A methionine on one of the target's strands sat at the heart of this site, where the nanobody's CDR1 and CDR3 met over its side chain. Around it lay tyrosines and more methionines, bordered by charged residues. The target was the activated RNA polymerase II transcriptional coactivator p15 from Percomorphaceae, possibly one domain of it.

Target sequence: MTKSSSPSVSKMPKSKEVLSSTSGSDSDSEVETKIGKMRYVSVRDFKGKVLIDIREYWMNQDGEMKPGKKGISLNPEQWNQLKDQISEIDDAMKRI

Starting nanobody: QVQLQESGGGLVQPGGSLRLSCAASGLTFRIPLMSWYRQAPGKERELVATTNDDGDIIQYADSVKGRFTISRDNAKNTVSLQMNSLKPEDTAVYYCNLGYLRSGEPERYWGQGTQVTVSS

Predicted complex (target, then binder):
């Protein structure tokens, strides 16, 4: 298993903590967080850059899991911007 | 280190039942899919049953529908296959399989297999 490295991030806000990907201690290095039915947040290495991928997965007729075409990848800066907006998003949800 | 331990195989008469079990250890992450596959001599490995972590997505091969039941215990990371009304054509090596994500990429981990033989 190739360990995902924390590639250089070209942009990091000084006032915000930059999160690096961290794997478990048993040689599994990836963070995979379930957020719904077959929907996961993954930290991936794409061309040497760290991305936070939010995506739906599906299962083919042979039982193989496949990534869905609909999803989004965020770089760490975009992820930090989203984190900074969580309270506003939560408030907006309550007003609906 | 991920390890799979399969059990429950054996020799059984037609019409009998067996329960296969597969315990996964060394896991520090969620396993989206747990599955059973089988391979008879001279044939390709085929999906028998699969279930996701919530148990709301379950798939069976047509040949086993109504006779086999897959279940999993997420607290113990164990997947089981209850096999009822067994037929000679169910004779195969049965493999436990974990389907998981690595950097957003689906990956699989295979067990060693357990023999099921249905014969008079």
């Amino acid at each position: 298993m190739t360990k995902s490295s924390s590639p250089s991030v070209s942009k990091m806000p000084k006032s915000k903590e930059v999160l690096s990907s961290t794997s478990g201690s048993d040689s599994d290095s990836e963070v995979e967080t379930k957020i719904g039915k077959m929907r996961y947040v993954s930290v991936r290495d794409f061309k040497g850059k760290v991305l936070i991928d939010i995506r739906e997965y599906w299962m083919n007729q042979d039982g193989e899991m496949k990534p869905g075409k609909k999803g989004i990848s965020l770089n760490p800066e975009q992820w930090n911007q989203l984190k900074d907006q969580i309270s506003e998003i939560d408030d907006a949800m309550k007003r609906i | 280190q991920v390890q799979l331990q399969e059990s429950g195989g054996g020799l059984v008469q037609p019409g009998g039942s067996l329960r296969l079990s597969c315990a996964a250890s060394g896991l520090t992450f969620r396993i989206p899919l747990m599955s059973w596959y089988r391979q008879a001599p001279g044939k390709e490995r085929e999906l028998v049953a699969t279930t996701n972590d919530d148990g709301d997505i379950i798939q069976y091969a047509d040949s086993v529908k109504g006779r086999f039941t897959i279940s999993r215990d997420n607290a113990k990371n164990t997947v089981s296959l209850q096999m009822n009304s067994l037929k000679p054509e169910d004779t195969a090596v049965y493999y436990c399989n974990l389907g998981y994500l690595r950097s957003g990429e689906p990956e699989r981990y295979w067990g060693q297999g357990t023999q099921v033989t249905v014969s008079s």

All structures and outcomes here came from computational prediction, and none from an assay. Numbering runs sequentially along each chain, not by an antibody scheme. Substitutions always belong to the binder, and each design was built on and compared with the current lead, initially the starting nanobody.

## Design 1: G99S, L101V, G104D

In the binder's CDR3, G99 grazed target M65, L101 rested against target E32, Y40, Y57 and M65, and the G104 backbone hydrogen-bonded to target Y57. Changing all three was likely a large setback. No reliable pose emerged, so the contacts could not assign blame.

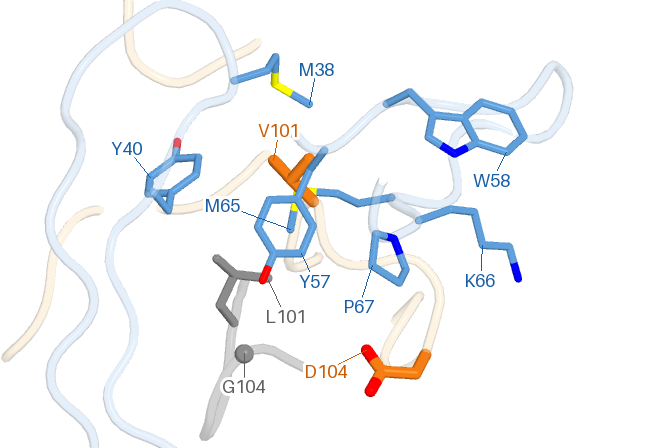
L101V and G104D overlaid on the earlier pose near target Y40, Y57 and M65, with old side chains gray, new ones orange and target residues blue. Each close-up shows one of several predicted models, with close polar atoms joined by dashes; some don't hold up in repeat predictions, and the text doesn't count them.

## Design 2: L33I, D54Y, S103G

Binder L33 lay against target M59 and M65, and binder D54 formed a salt bridge with target K34. Binder S103 leaned on target R44, its backbone bonded to that arginine and target E32. With these substitutions, predicted affinity fell sharply. The complex could not be modelled with confidence; losing the charge pair was one possible cause.

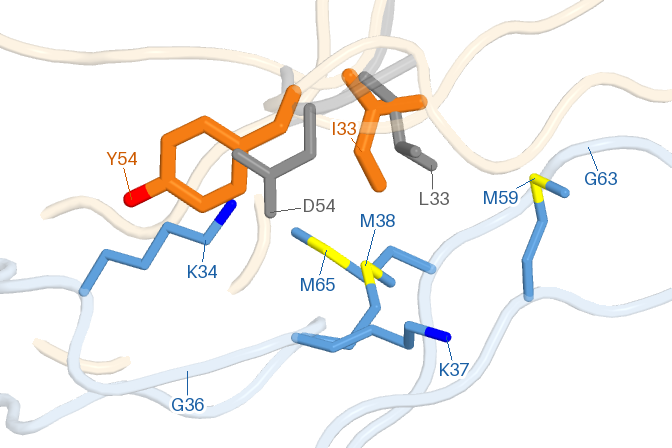
L33I and D54Y overlaid on the earlier pose near target K34, M59 and M65.

## Design 3: T28K, L101K, S103Y

T28 in CDR1 had no lasting contact, while binder L101 sat by target Y40, Y57 and M65 and binder S103 by target E32 and R44. This binder was likely looser than the current lead. Its placement was uncertain, though a lysine would plausibly be unwelcome on the largely nonpolar surface the leucine had covered.

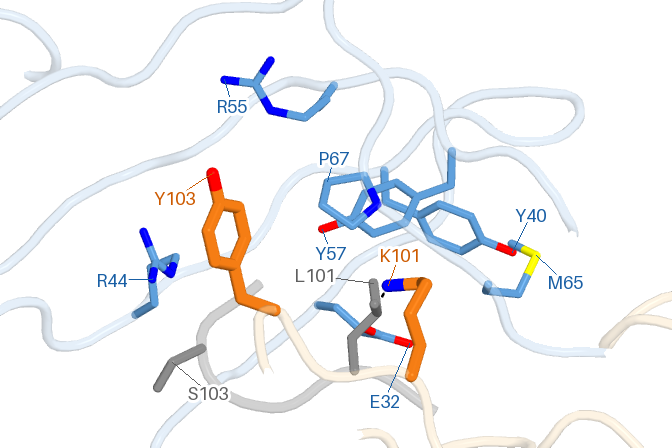
L101K and S103Y with target E32, Y40, R44, Y57 and M65.

## Design 4: G104S

Binder G104 held target Y57 through its backbone alone. The computed verdict on serine was strongly unfavorable, and no dependable pose remained. Since this small substitution came alone, I inferred that the loop needed glycine's compactness or its backbone freedom.

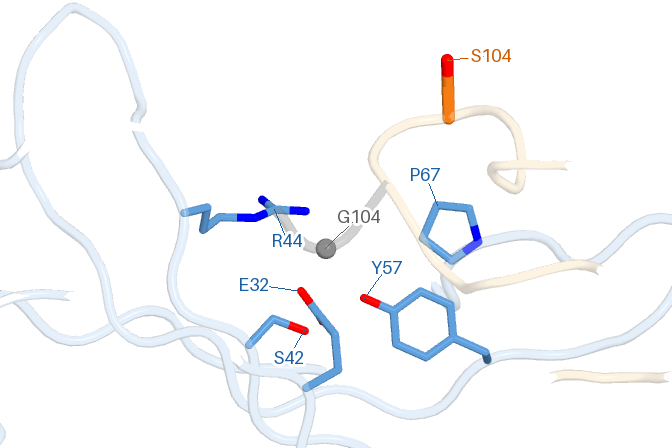
G104S overlaid on the earlier pose near target S42, R44 and Y57.

## Design 5: L27I

L27 in CDR1 made no steady contact with the target. Isoleucine was likely a wash, and it stayed out of the interface too. Binder R30 picked up target E32 and Y40, and binder D54 settled against target K34, without evident benefit. The substitution was not kept.

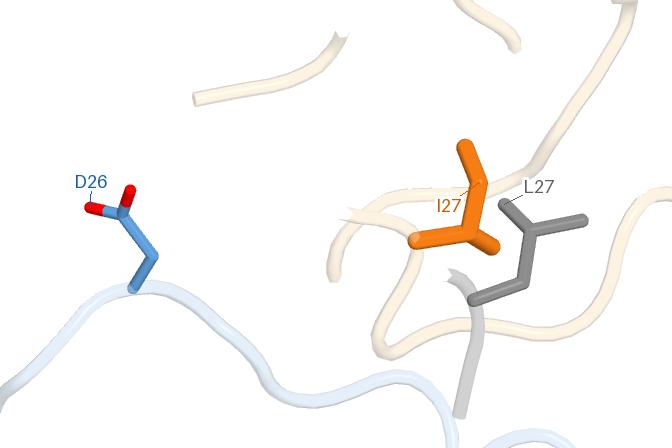
L27I with target D26.

## Design 6: D56K, I57V, R102N

In CDR2, D56 touched target K37, and I57 touched target K37 and M38. Binder R102 paired with target D28 and lay along target E30. Predicted affinity held steady with all three replaced, and the current lead stayed.

In a shifted pose, binder K56 only brushed target K37, binder V57 kept that lysine but lost target M38, and binder N102 hydrogen-bonded to target S20. The arginine's salt bridge therefore seemed dispensable, at least in this combination.

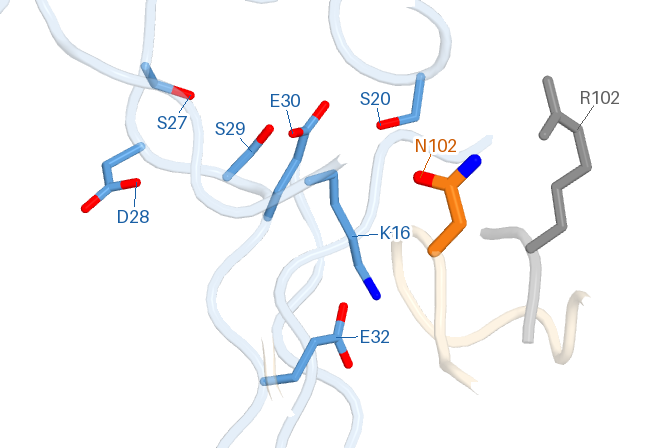
R102N with target S20, D28 and E30.

## Design 7: F29I, Q59F, G99T

Binder F29 had no stable partner, and binder G99 skimmed target M65. Q59 in CDR2 rested on target M59 and hydrogen-bonded to the backbone of target Q61. The variant was likely far looser than the current lead. Phenylalanine cannot make the glutamine's hydrogen bond, but without a credible pose the cause stayed open.

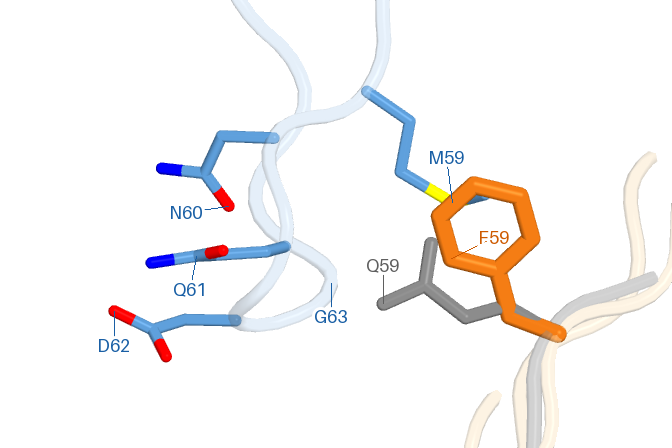
Q59F overlaid on the earlier pose near target M59, N60 and Q61.

## Design 8: S103G

Binder S103 touched target R44 and made backbone hydrogen bonds to it and to target E32. Tested alone, glycine was predicted to be favorable, and this design became the current lead.

The packing against the arginine disappeared, but both backbone bonds survived. Perhaps a more flexible turn made them with less strain. In hindsight, the trouble in design 2 probably involved L33I or D54Y.

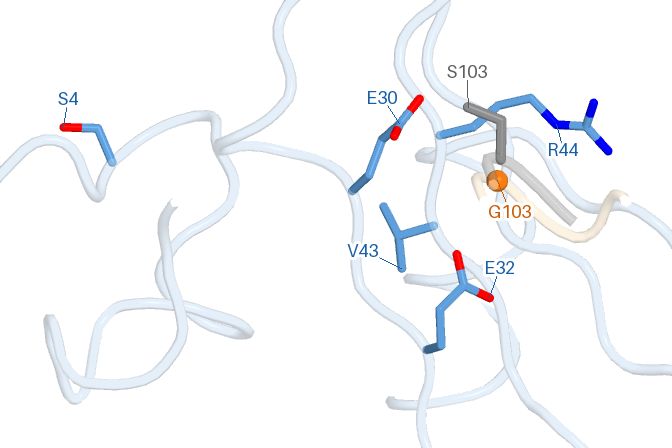
S103G with target E30, E32 and R44.

## Design 9: P32I, I57L, E105I

P32 in CDR1 lay on target Y40 and M65, and binder I57 on target K37 and M38. Binder E105, originally salt-bridged to target R44, now hardly reached it. The trio was likely an improvement and was carried forward as the current lead.

Binder I32 added target M38 to the proline's contacts, binder L57 lay against target M38 and M59, and binder I105 had no steady partner. The backbone of binder D56 also bonded to target K37. Fuller hydrophobic coverage of the methionines was a plausible explanation, although no single substitution could be credited.

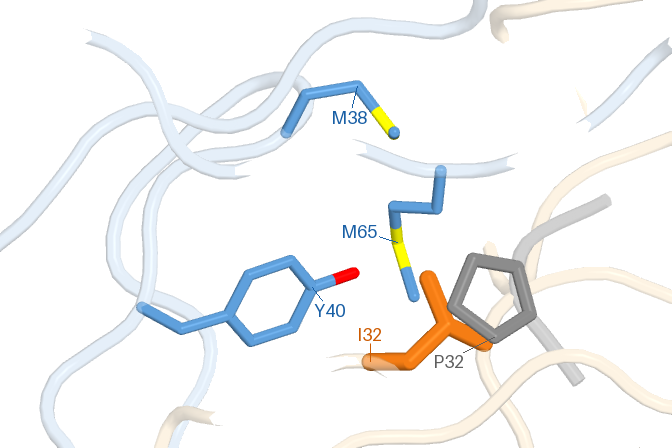
P32I with target M38, Y40 and M65.

## Design 10: G104T

Binder G104 still bonded to target Y57 through its backbone. With threonine there, modelled affinity fell. The new side chain hydrogen-bonded to target R44 and pressed against it and target D53, but the pose moved and binder G103 lost its backbone bond to that arginine. As with serine, adding a side chain seemed to disturb the loop's fit.

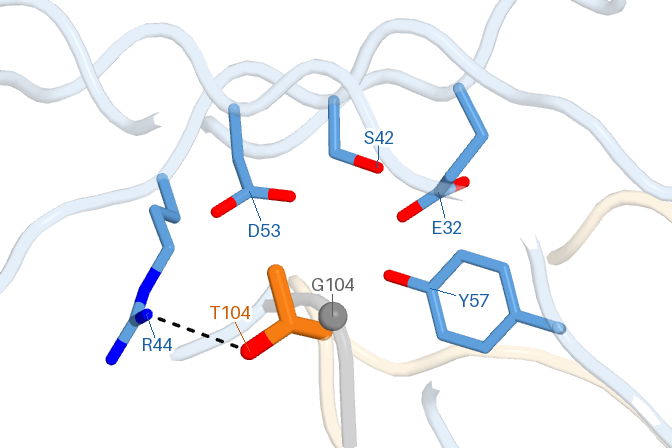
G104T with target R44, D53 and Y57.

## Design 11: F29W, G104R, R108Y

Binder F29 was free of the target, binder G104 held target Y57, and R108 in CDR3 lay against target E64. The resulting binder was likely much looser than the current lead.

The pose changed, with binder W29 reaching target E30 and E32, and binder Y108 reaching target P13 and the M65 backbone. Binder R104 paired with target D53 but came close to the like charges of target R44 and R55. Meanwhile binder Y37, G103 and P106 lost their holds on target G63, R44 and Y57, respectively. Given the earlier results, I suspected position 104.

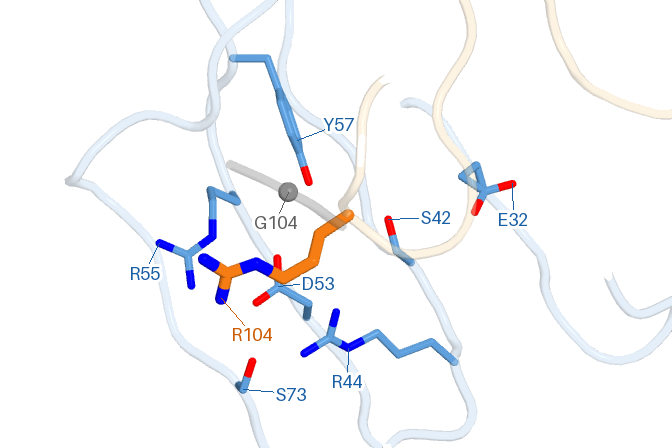
G104R with target R44, D53, R55 and Y57.

## Design 12: T28F, D54R, L101Y

Binder T28 lacked a steady contact, binder D54 paired with target K34, and binder L101 nestled among target E32, Y40, Y57 and M65. The prediction for this set was strongly unfavorable, with no trustworthy pose. Arginine facing a lysine could have been repulsive, and tyrosine could have crowded the leucine's niche, but neither was tested alone.

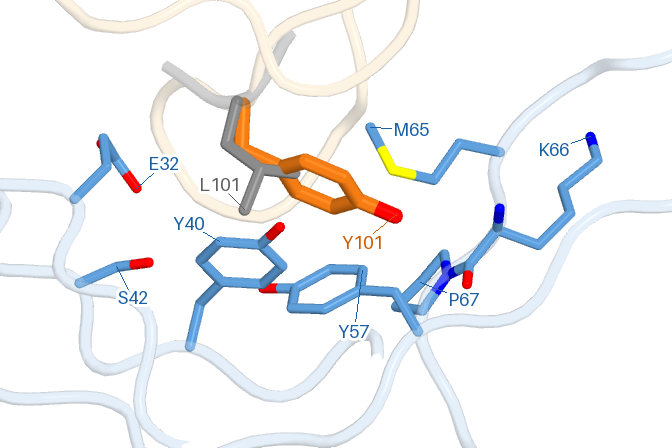
L101Y overlaid on the earlier pose near target Y40, Y57 and M65.

## Design 13: Y100F

Y100 in CDR3 only grazed target M65. Removing its hydroxyl likely made little difference, and the tyrosine was retained. Although the pose shifted, phenylalanine made the same glancing contact, suggesting that the hydroxyl contributed little.

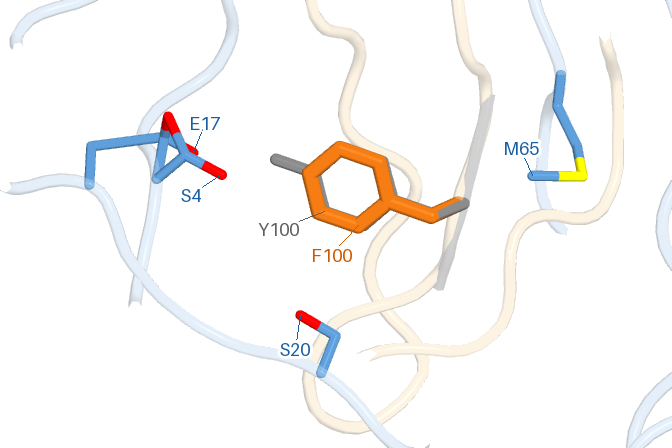
Y100F with target M65, the old binder overlaid on the new pose.

## Design 14: F29V

Binder F29 had no persistent contact with the target. With valine, expected affinity stayed level, and the current lead stood. The pose moved, but valine found no partner either, consistent with a position outside the interface.

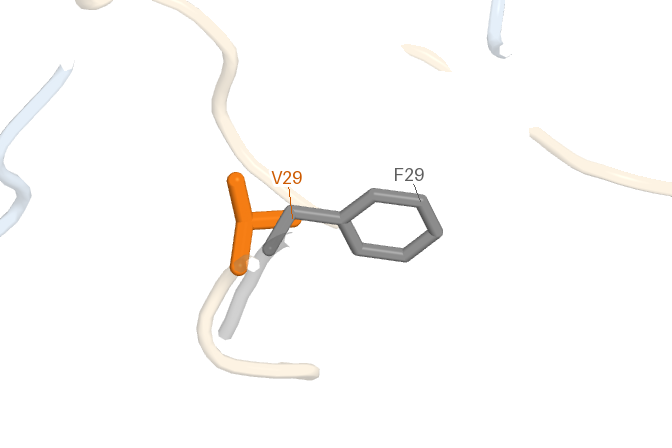
F29V, the old binder overlaid on the new pose, with no target residue near enough to draw.

## Design 15: T50S, G55I, R108Q

In CDR2, T50 rested on target M59 and G55 had no steady contact, while binder R108 lay against target E64. This binder was likely tighter than the current lead and replaced it.

Binder S50 kept target M59, binder I55 found no partner, and binder Q108 merely skimmed target G63 and E64. The clearer changes lay elsewhere in a shifted pose. Binder D56 gained a salt bridge with target K37, binder L57 leaned on the same lysine, and binder Q59 bonded to the target N60 backbone. Some packing on target K34 and the backbone bond to target K37 were lost. A reseating of CDR2 may have explained the gain, but the responsible substitution was unresolved.

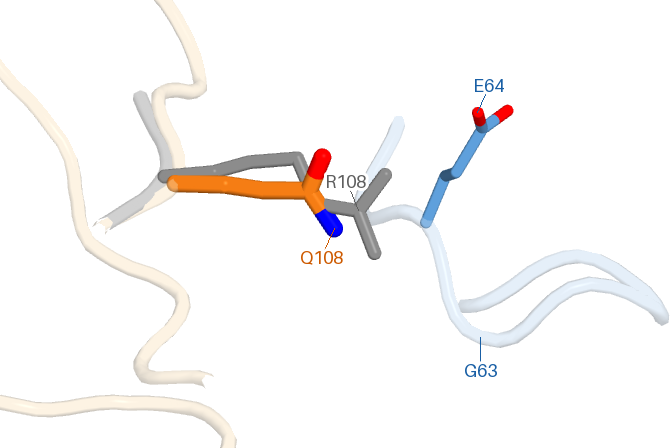
R108Q with target G63 and E64, the old binder overlaid on the new pose.

## Design 16: I32P, L57I, G103S

These substitutions restored three starting residues. Binder I32 covered target M38, Y40 and M65, binder L57 touched target K37 and M38, and the binder G103 backbone bonded to target E32 and R44. The computed effect of reverting them was unfavorable.

Neither binder P32 nor I57 reached target M38, although binder L33 now did. Binder S103 kept only the bond to target E32, and binder G104 lost one to target S42. This supported the earlier readings without separating their contributions.

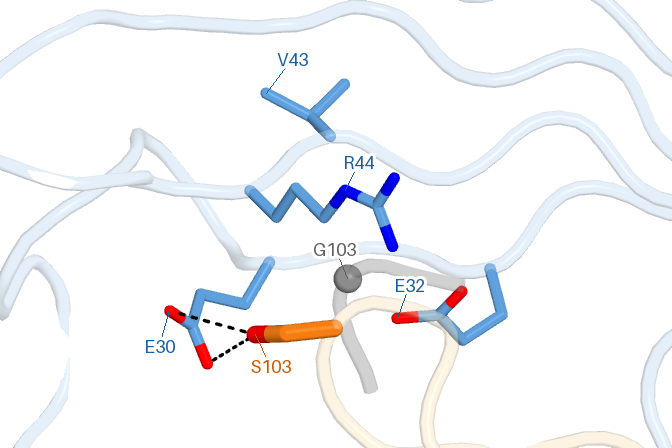
G103S with target E30, E32 and R44.

## Design 17: D54P

Binder D54 formed a salt bridge with target K34. Proline was likely a major setback. It still touched the lysine, and binder D56 took over the charge pairing in an altered pose. However, binder D53 lost its bonds to target K34 and Y40, and binder I32 left target M38. Proline probably distorted the CDR2 turn as well as removing a charge.

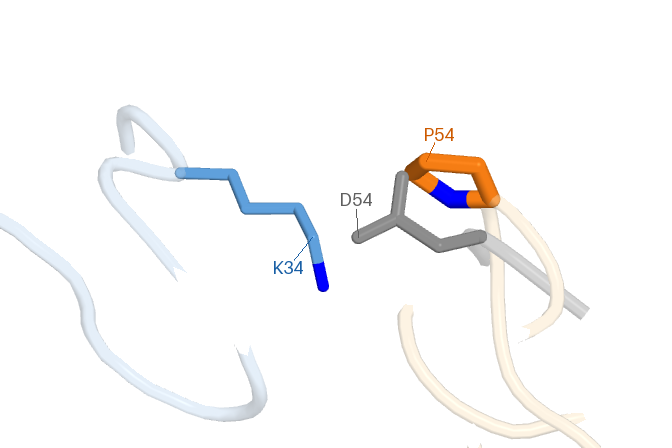
D54P with target K34, the old binder overlaid on the new pose.

## Design 18: N52F

N52 in CDR2 made only slight contact with target M38. With phenylalanine, predicted affinity dropped steeply. The ring lay against target M38 and M59, but the pose shifted, and binder I32, L57 and Q59 lost their contacts with target M38, K37 and N60, respectively. Although phenylalanine suits methionines chemically, its bulk seemed to displace its neighbors.

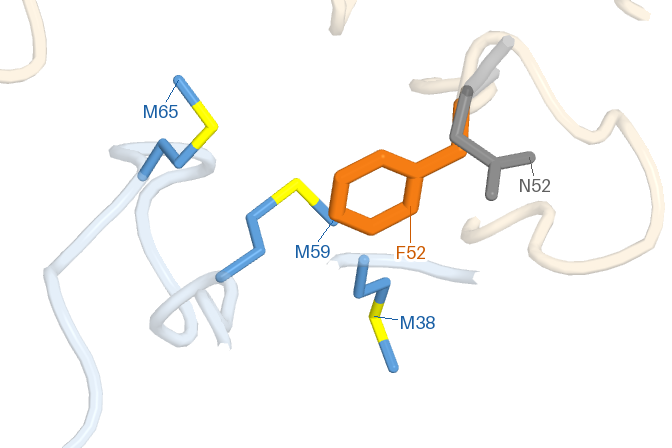
N52F with target M38, M59 and M65.

## What this target wants

Design 15 was the best overall, with a confidently modelled interface and a large predicted gain over the start. It carried P32I, T50S, G55I, I57L, S103G, E105I and R108Q.

Final sequence: QVQLQESGGGLVQPGGSLRLSCAASGLTFRIILMSWYRQAPGKERELVASTNDDIDLIQYADSVKGRFTISRDNAKNTVSLQMNSLKPEDTAVYYCNLGYLRGGIPEQYWGQGTQVTVSS

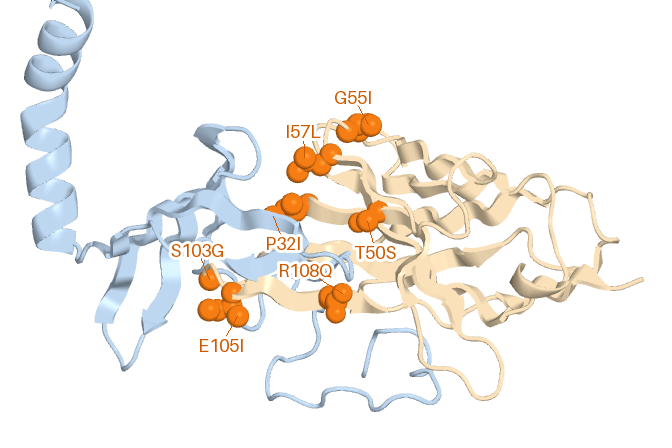
The final complex, with the target pale blue, the binder pale orange and side chains that differ from the start as orange spheres.

The predictions favored moderately sized hydrophobic side chains over the target's methionines and tyrosines. Binder I32, L33, L101 and P106 surrounded target M65, with I32 and L57 covering target M38. Every design replacing binder L101 fared worse, though always alongside other substitutions.

In CDR3, they favored glycine at 103 and especially 104, whose backbones together bonded to target E32, S42, R44 and Y57. In CDR2, the favored design set aspartates at 53 and 54 against target K34, and another at 56 against target K37, though that one seemed more negotiable. Binder Q59 and framework Y37 and L47 held the target's N60 to G63 stretch.

Binder positions 27, 29 and 100 tolerated the single hydrophobic swaps tried, with no predicted gain. The models argued against any side chain at 104, proline or loss of the acid at 54, and a bulky ring at 52. New contacts tended not to pay when they displaced the backbone hydrogen bonds and hydrophobic packing already in place.